Side-chain replacements in a minibinder against an OmpH family protein

The starting design is a 79-residue minibinder that lays its first helix along helices of its target, an OmpH family outer membrane protein from Schleiferiaceae.

Target sequence: MLRKTLLAAVITLITTAGAYAQKFAHLDFTELVRTMPEYKQAQEEMEKMRKEMEDELLELQNELREKAQKFEKEASGYTELVRQRKIRELQEMQQKIQEYAEENQENLARRQQELLQPLTQKAQKAIEEVATKNGYTYVFDSSQGNGLLFFKNGEDIIALVKKQLESMPPIDMKSSKGTTEAPKPNSQTPAPAQQQQTSPAKDKKK

Starting design: DDDDDDDRDEDDRLIVFKILFENLYIIFKFRFNFLIDNDQNDKAEKLLQKATKIFEKFKKAKDLKEAKFYVKKFLKLIQ

The two are predicted to dock like this:
């Protein structure tokens, strides 16, 4: 009698501890974010910015080409000193175009982070709500390159999280677009201008 | 010293040709970095790596014929 009662108590304790065992889920977070309607809006804004920047770069290229063609037509009439000066002017123009392209790439990267941050936050909130509702203690990101090698006993919850996202308020991407076409920093003091740190120092001696 | 004017003219044409194509490569790289960053496109990343290798050889070209060869190779790669 007493030994059967102790065995039943131990089984109950083991069963109760099993009810508090960790419950695992996983999803492909990259895929989740890419399926959000706001992701398409972010991509459209980024493509518009990229196209405008590329069109500006192509206009500068056309101007550079025109100056190079003028140089080739007139070069036979130049002294060597004038010829070298004109080539240096073309090189300086190319260098400015390169600096502009590098700045634009940094501005695109910054704007992408600004646009995607609210999507990531909304997706994370949806994951937390689904995990809480369904008793998952861990949700692993199964996106390629995150080191999740095996998940046979974990549930893929991407469909549940997608459904949860549909019930949540949409992000107003146009409100976050209050920055002008040339993206400005979110702080009043810009981060250090790293693109200028590698500029060659001009040696004006001699 | 025998024919410095001809060598100088060819050198100037090579320099100008390199300036123009280097800028086109910068614009190409700008477009493809965007595709890689926004879409994680493995094909675009591999294409950019191949294009960059051709551009590195282009930069080392010693005459206009060799420079034009690598430009044609680059254009054939990107269609």

Binder residues Val16, Ile19, Leu20, Ile27, Phe30 and Phe34 form a nonpolar stripe along that helix, with polar side chains beside it and at either end. All structures here are computed, and every effect reflects a model's scoring of the interface rather than a measurement. Each mutant is made from, and compared with, the best design so far, called the working design.

1. Binder Glu22 rests against target Gln94, and binder Asn33 grazes target Gln105. What does E22Y+N33Q do? Prediction: The score is essentially unchanged, and the starting design stays. Tyr22 contacts target Gln94 and hydrogen-bonds to Gln98, while binder Gln33 settles against target Gln105. These added contacts bring no evident net benefit.

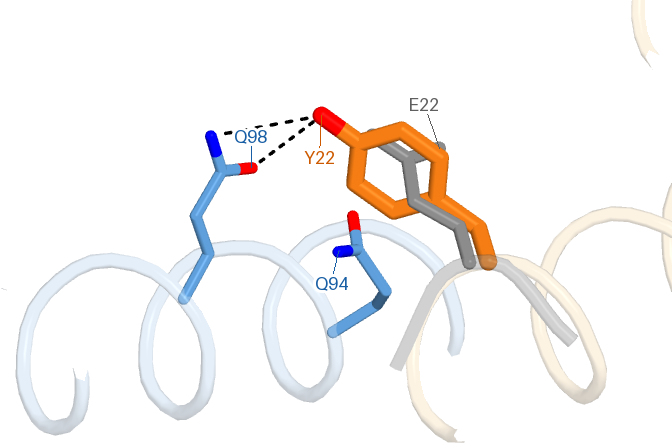
E22Y beside target Gln94 and Gln98, with the old side chain gray, the new one orange and target residues blue. Only one of the repeated predictions is pictured each time, with dashes for its possible hydrogen bonds; the discussion ignores those that don't recur across predictions.

2. Binder Ile27 sits against target Leu57 and Leu58, while binder Arg31 forms a salt bridge with target Glu54, close to the like charge of Arg50. How does I27F+R31A fare? Prediction: It comes out far behind. Phe27 meets target Glu54, Leu57 and Gln61 but leaves Leu58, and binder Ala31 hardly reaches Glu54. A poorly fitting ring, the missing salt bridge or both could be responsible.

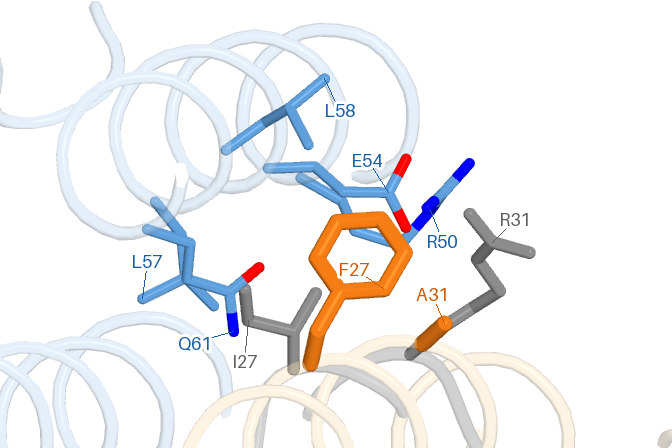
I27F+R31A with target Arg50, Glu54, Leu57, Leu58 and Gln61.

3. With binder Arg31 paired to target Glu54 and binder Asn33 just reaching target Gln105, what follows from R31E+N33R? Prediction: The mutant is greatly inferior by the score. Arg33 lies against target Gln105, and binder Glu31 puts a negative charge beside target Glu54. Turning attraction into repulsion is a plausible cause, although the two replacements are not tested separately.

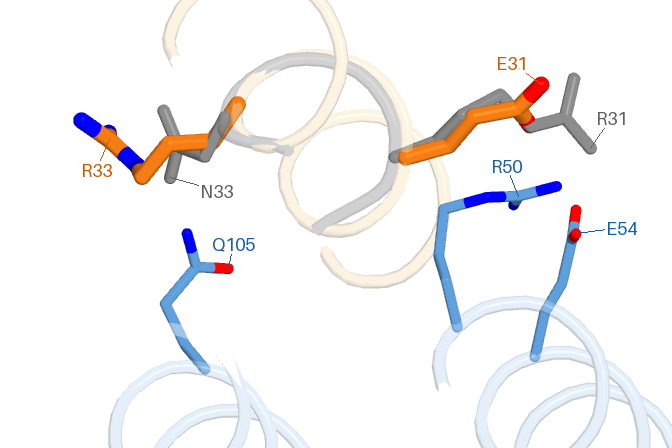
R31E+N33R with target Arg50, Glu54 and Gln105.

4. Binder Asn38, at the end of the first helix, hydrogen-bonds to target Gln112. What is the effect of N38V? Prediction: The two designs come out about level. Valine's side chain cannot form that bond and only brushes Gln112, which suggests that the bond contributes little here. Asn38 is retained.

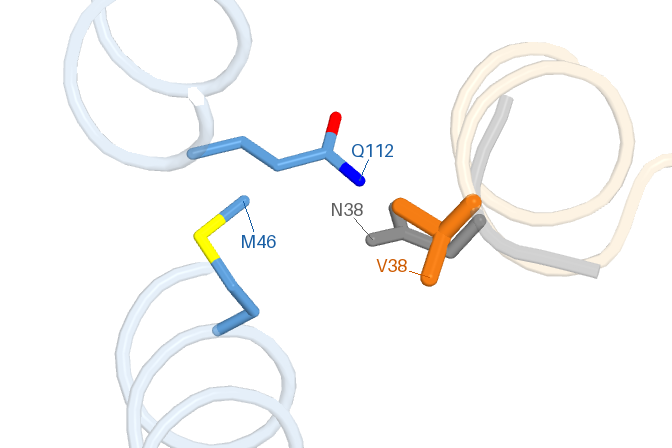
N38V with target Met46 and Gln112.

5. The ring of binder Phe34 lies against target Met46, Glu47 and Arg50. How does F34E compare? Prediction: It is predicted to impair binding. Glu34 makes a salt bridge with target Arg50 but loses Met46 and Glu47, and the binder shifts. A charge pair apparently cannot replace a broad ring covering methionine and the nonpolar stems of charged side chains.

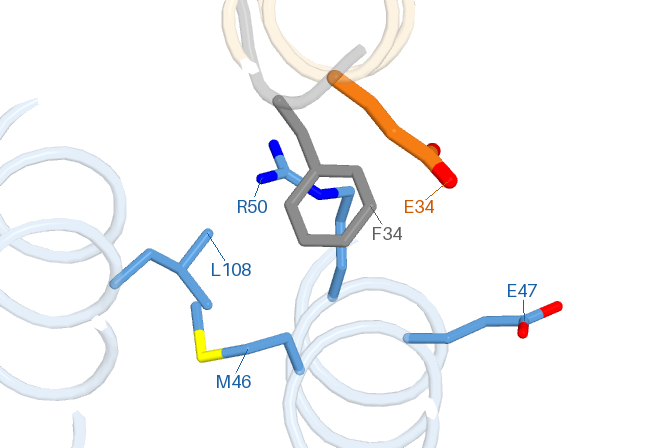
F34E with target Met46, Glu47, Arg50 and Leu108.

6. Binder Ile27 contacts target Leu57 and Leu58. What happens with I27K? Prediction: The predicted effect is negative. Lys27 only skims those leucines and target Gln61, the binder moves, and its Leu20 loses contact with target Leu64 and Arg65. The leucine patch probably suits a compact nonpolar partner better than a flexible, charged one.

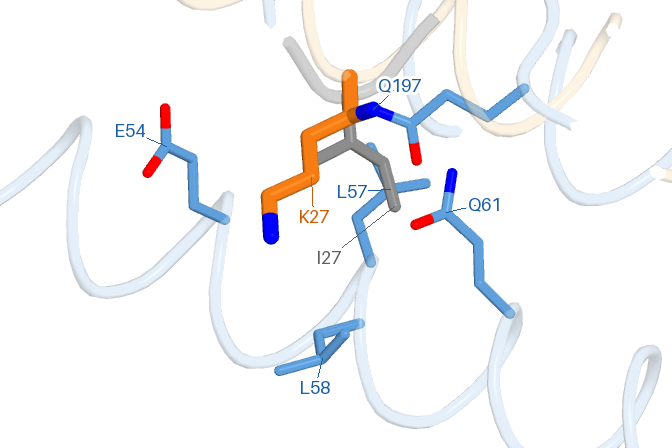
I27K with target Glu54, Leu57, Leu58 and Gln61.

7. Binder Phe30 nestles among target Arg50, Met53, Glu54, Leu57, Asn104 and Leu108, whereas Gln40, in a binder loop, has no steady partner. Where does F30S+Q40T land? Prediction: It falls behind the working design. Ser30 scarcely reaches target Leu57 and Gln105, binder Thr40 also lacks a steady partner, and the binder repositions. Losing the ring between the target's helices is the likelier cause, though Q40T cannot be excluded.

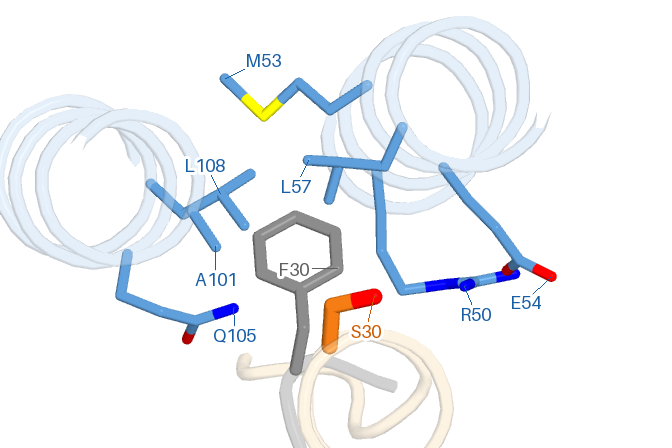
F30S with target Arg50, Met53, Glu54, Leu57, Ala101, Gln105 and Leu108.

8. Binder Glu22 leans on target Gln94. What comes of E22D, which keeps the charge on a shorter side chain? Prediction: It is predicted to improve binding, and this mutant becomes the working design. Asp22 makes only slight contact with Gln94, while farther along the helix binder Arg13 gains a hydrogen bond to the backbone of target Glu72. A subtle reseating of the helix may help, but the local contacts do not explain the gain.

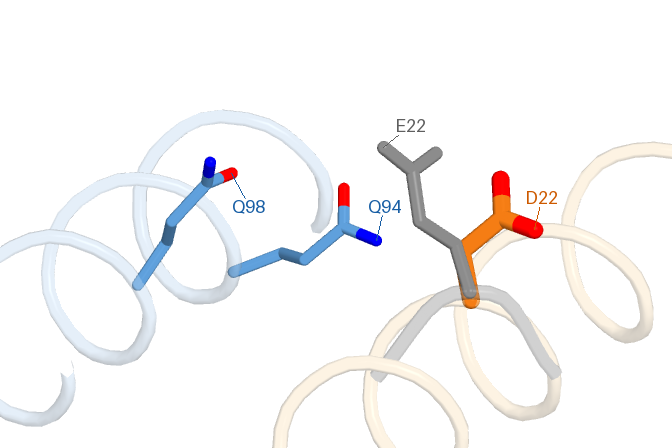
E22D with target Gln94 and Gln98.

9. Binder Asn23 hydrogen-bonds to target Gln61 and also touches Leu64, Gln94 and Ile97. How does N23Q fare? Prediction: The predicted effect is neutral, so Asn23 stays. Gln23 still contacts target Gln61, Leu64 and Ile97, without the hydrogen bond. Either neutral amide seems to fit this spot.

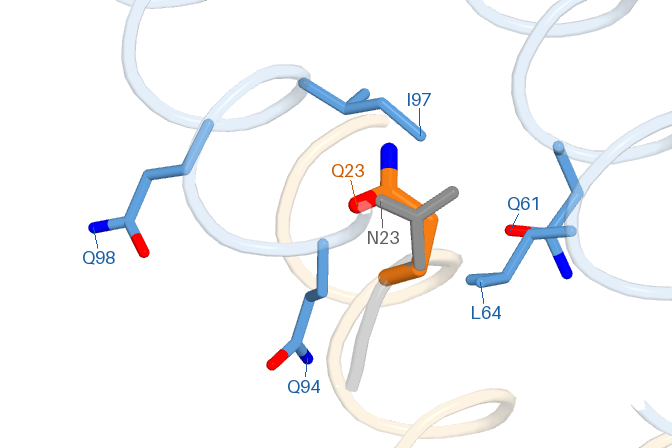
N23Q with target Gln61, Leu64, Gln94, Ile97 and Gln98.

10. Binder Phe30 contacts target Met53, Glu54, Leu57, Asn104 and Leu108, and binder Phe34 covers target Met46, Glu47 and Arg50. What does F30Q+F34W do? Prediction: By the score, the result is inferior. Trp34 keeps the old ring's partners and adds a hydrogen bond to target Glu47. Binder Gln30 leaves the nonpolar cluster and hydrogen-bonds to target Gln105 and the backbone of Ala101. As with serine, lost packing at position 30 is a likely cost, although tryptophan's own effect is unknown.

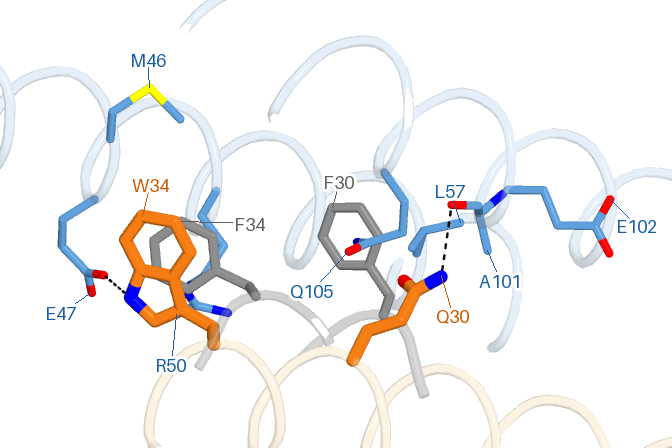
F30Q+F34W with target Met46, Glu47, Arg50, Leu57, Ala101, Glu102 and Gln105.

11. Binder Leu20 sits against target Leu64, Arg65 and Ala68. What is expected of L20F? Prediction: The predicted effect is strongly negative. Phe20 contacts target Gln61 and Arg65 but gives up Leu64 and Ala68. Although both side chains are hydrophobic, the rigid ring probably cannot settle where the smaller, branched leucine does.

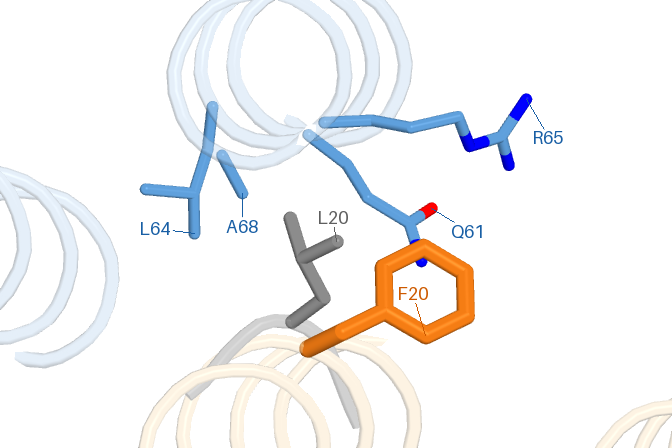
L20F with target Gln61, Leu64, Arg65 and Ala68.

12. In the working design, binder Asn38 has a hydrogen bond to target Gln112 and a backbone hydrogen bond with target Gln43. How does N38H compare? Prediction: It comes out far behind. His38 touches and hydrogen-bonds to Gln112, but the Gln43 bond disappears, as do bonds from binder Asp12, Arg13 and Asp37 to target Gln84, Glu72 and Gln112, respectively. Since valine is tolerated in the starting design, the larger ring may disturb how the helix sits, though the contacts do not clearly account for so large a drop.

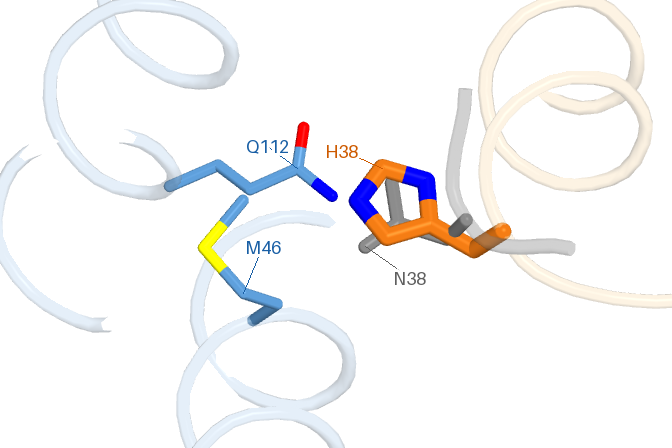
N38H with target Met46 and Gln112.

13. Binder Asp22 grazes target Gln94, and binder Phe34 rests on target Met46, Glu47 and Arg50. What follows from D22N+F34L? Prediction: The pair is predicted to impair binding. The binder shifts, with Asn22 against target Gln94 and Leu34 left only faintly touching target Gln112. Together with F34E, this suggests that position 34 needs a ring's breadth as well as nonpolar character, though D22N may contribute.

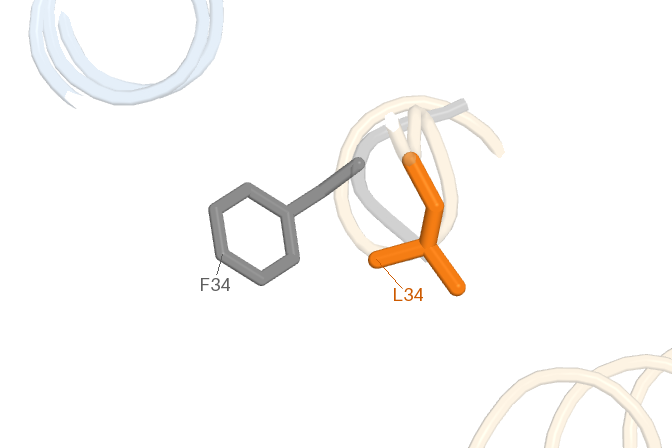
F34L, with the old binder laid onto the new pose.

14. Binder Arg8, near the start of the helix, forms a salt bridge with target Glu80. What happens with R8H? Prediction: The mutant is about equal by the score, and Arg8 stays. His8 has only glancing contact with target Glu80 and Arg83. The salt bridge appears dispensable, perhaps because water competes well for charges at the edge of an interface.

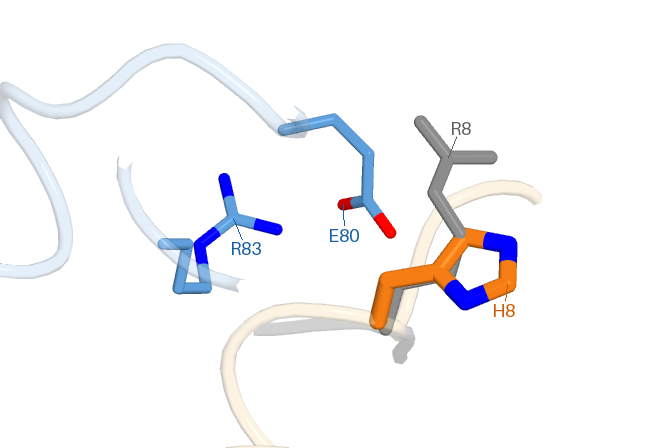
R8H with target Glu80 and Arg83.

15. Binder Asn23 hydrogen-bonds to target Gln61 amid Leu64, Gln94 and Ile97, and binder Asp37 has a backbone hydrogen bond with target Gln112. Where does N23E+D37Q land? Prediction: It is far inferior by the score. Glu23 keeps the same neighbors but bonds to target Gln94 instead, and binder Gln37 hardly meets Gln112. Because the similarly sized glutamine is tolerated at position 23, a charge beside target Leu64 and Ile97 is a reasonable suspect, but D37Q could share the blame.

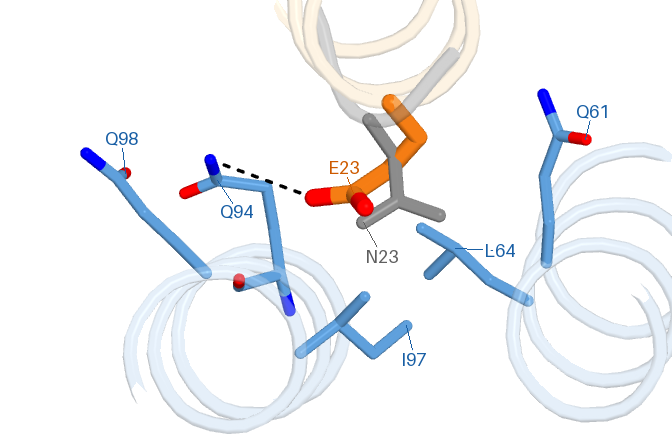
N23E with target Gln61, Leu64, Gln94, Ile97 and Gln98.

16. Binder Arg13 hydrogen-bonds to the backbone of target Glu72, and binder Val16 is tucked against target Ala68, Phe71 and Leu90. What does R13K+V16D do? Prediction: The mutant comes out far behind. It cannot be placed on the target with confidence, so its contacts are unknown. Burying aspartate in a nonpolar patch probably costs more than exchanging one positive residue for another, though neither replacement is isolated.

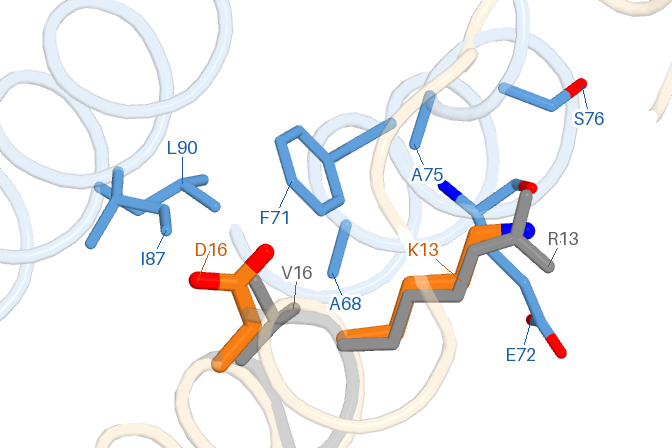
R13K+V16D laid onto the earlier design's pose, with target Ala68, Phe71, Glu72, Ala75, Ser76, Ile87 and Leu90.

17. Binder Asp12 forms a salt bridge with target Arg83, hydrogen-bonds to Gln84 and touches Ile87, while binder Ile15 just reaches target Ile87 and Gln91. How does D12I+I15F fare? Prediction: It comes out ahead and becomes the working design. Ile12 lies against target Phe71, Ala75 and Arg83, and binder Phe15 against target Phe71, Ile87, Leu90 and Gln91. Nearby, binder Val16 trades target Ala68 and Leu90 for Glu72. Fuller coverage of this hydrophobic patch probably outweighs the lost polar bonds, with the credit belonging to the pair.

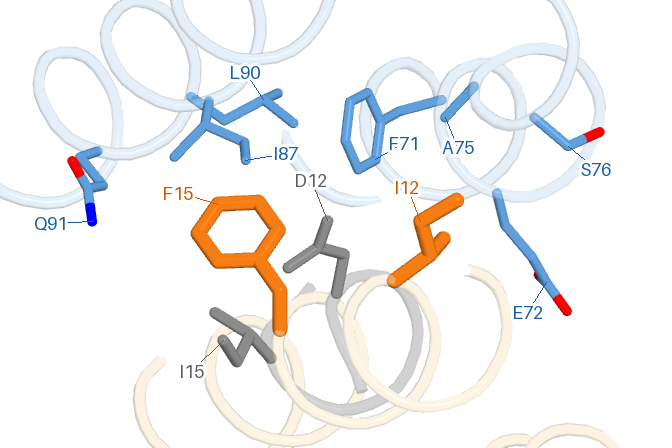
D12I+I15F with target Phe71, Glu72, Ala75, Ser76, Ile87, Leu90 and Gln91.

The best design overall carries D12I+I15F+E22D. It is superior to the start by the score, and its interface is predicted with confidence.

Final design: DDDDDDDRDEDIRLFVFKILFDNLYIIFKFRFNFLIDNDQNDKAEKLLQKATKIFEKFKKAKDLKEAKFYVKKFLKLIQ

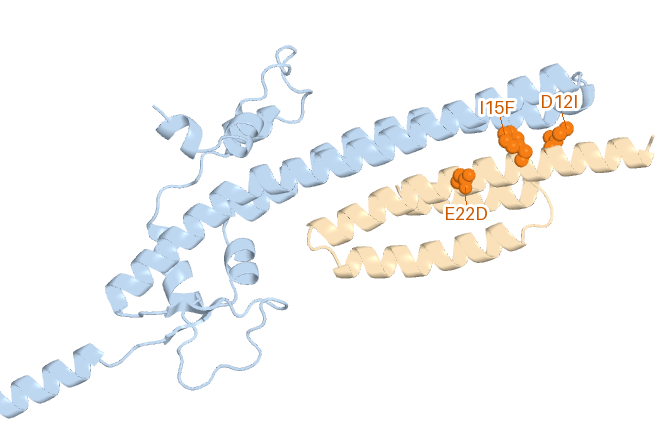
The final complex, with the target pale blue, the binder pale orange and the side chains of D12I+I15F+E22D as orange spheres.

The predictions favor a long binder helix whose nonpolar side chains match the shape of each target patch. Around target Phe71, that means binder Ile12 and Phe15 together, beside a small nonpolar Val16. In the middle, branched aliphatic residues are preferred at binder positions 20 and 27. Farther along, phenylalanine is favored at binder position 30, against target Met53, Leu57 and Leu108, and at binder position 34, against target Met46.

Among the binder's polar positions, the predictions favor aspartate over glutamate at 22 and, less certainly, a neutral amide at 23 and arginine at 31 opposite target Glu54. The salt bridge from binder position 8 and the side-chain hydrogen bond from 38 appear optional. Choices to avoid on the binder are charges at 27 and 34, phenylalanine at 20 and histidine at 38, and probably also acids at 16, 23 and 31 and polar residues at 30. In these models, a new hydrogen bond or salt bridge does not make up for lost hydrophobic packing.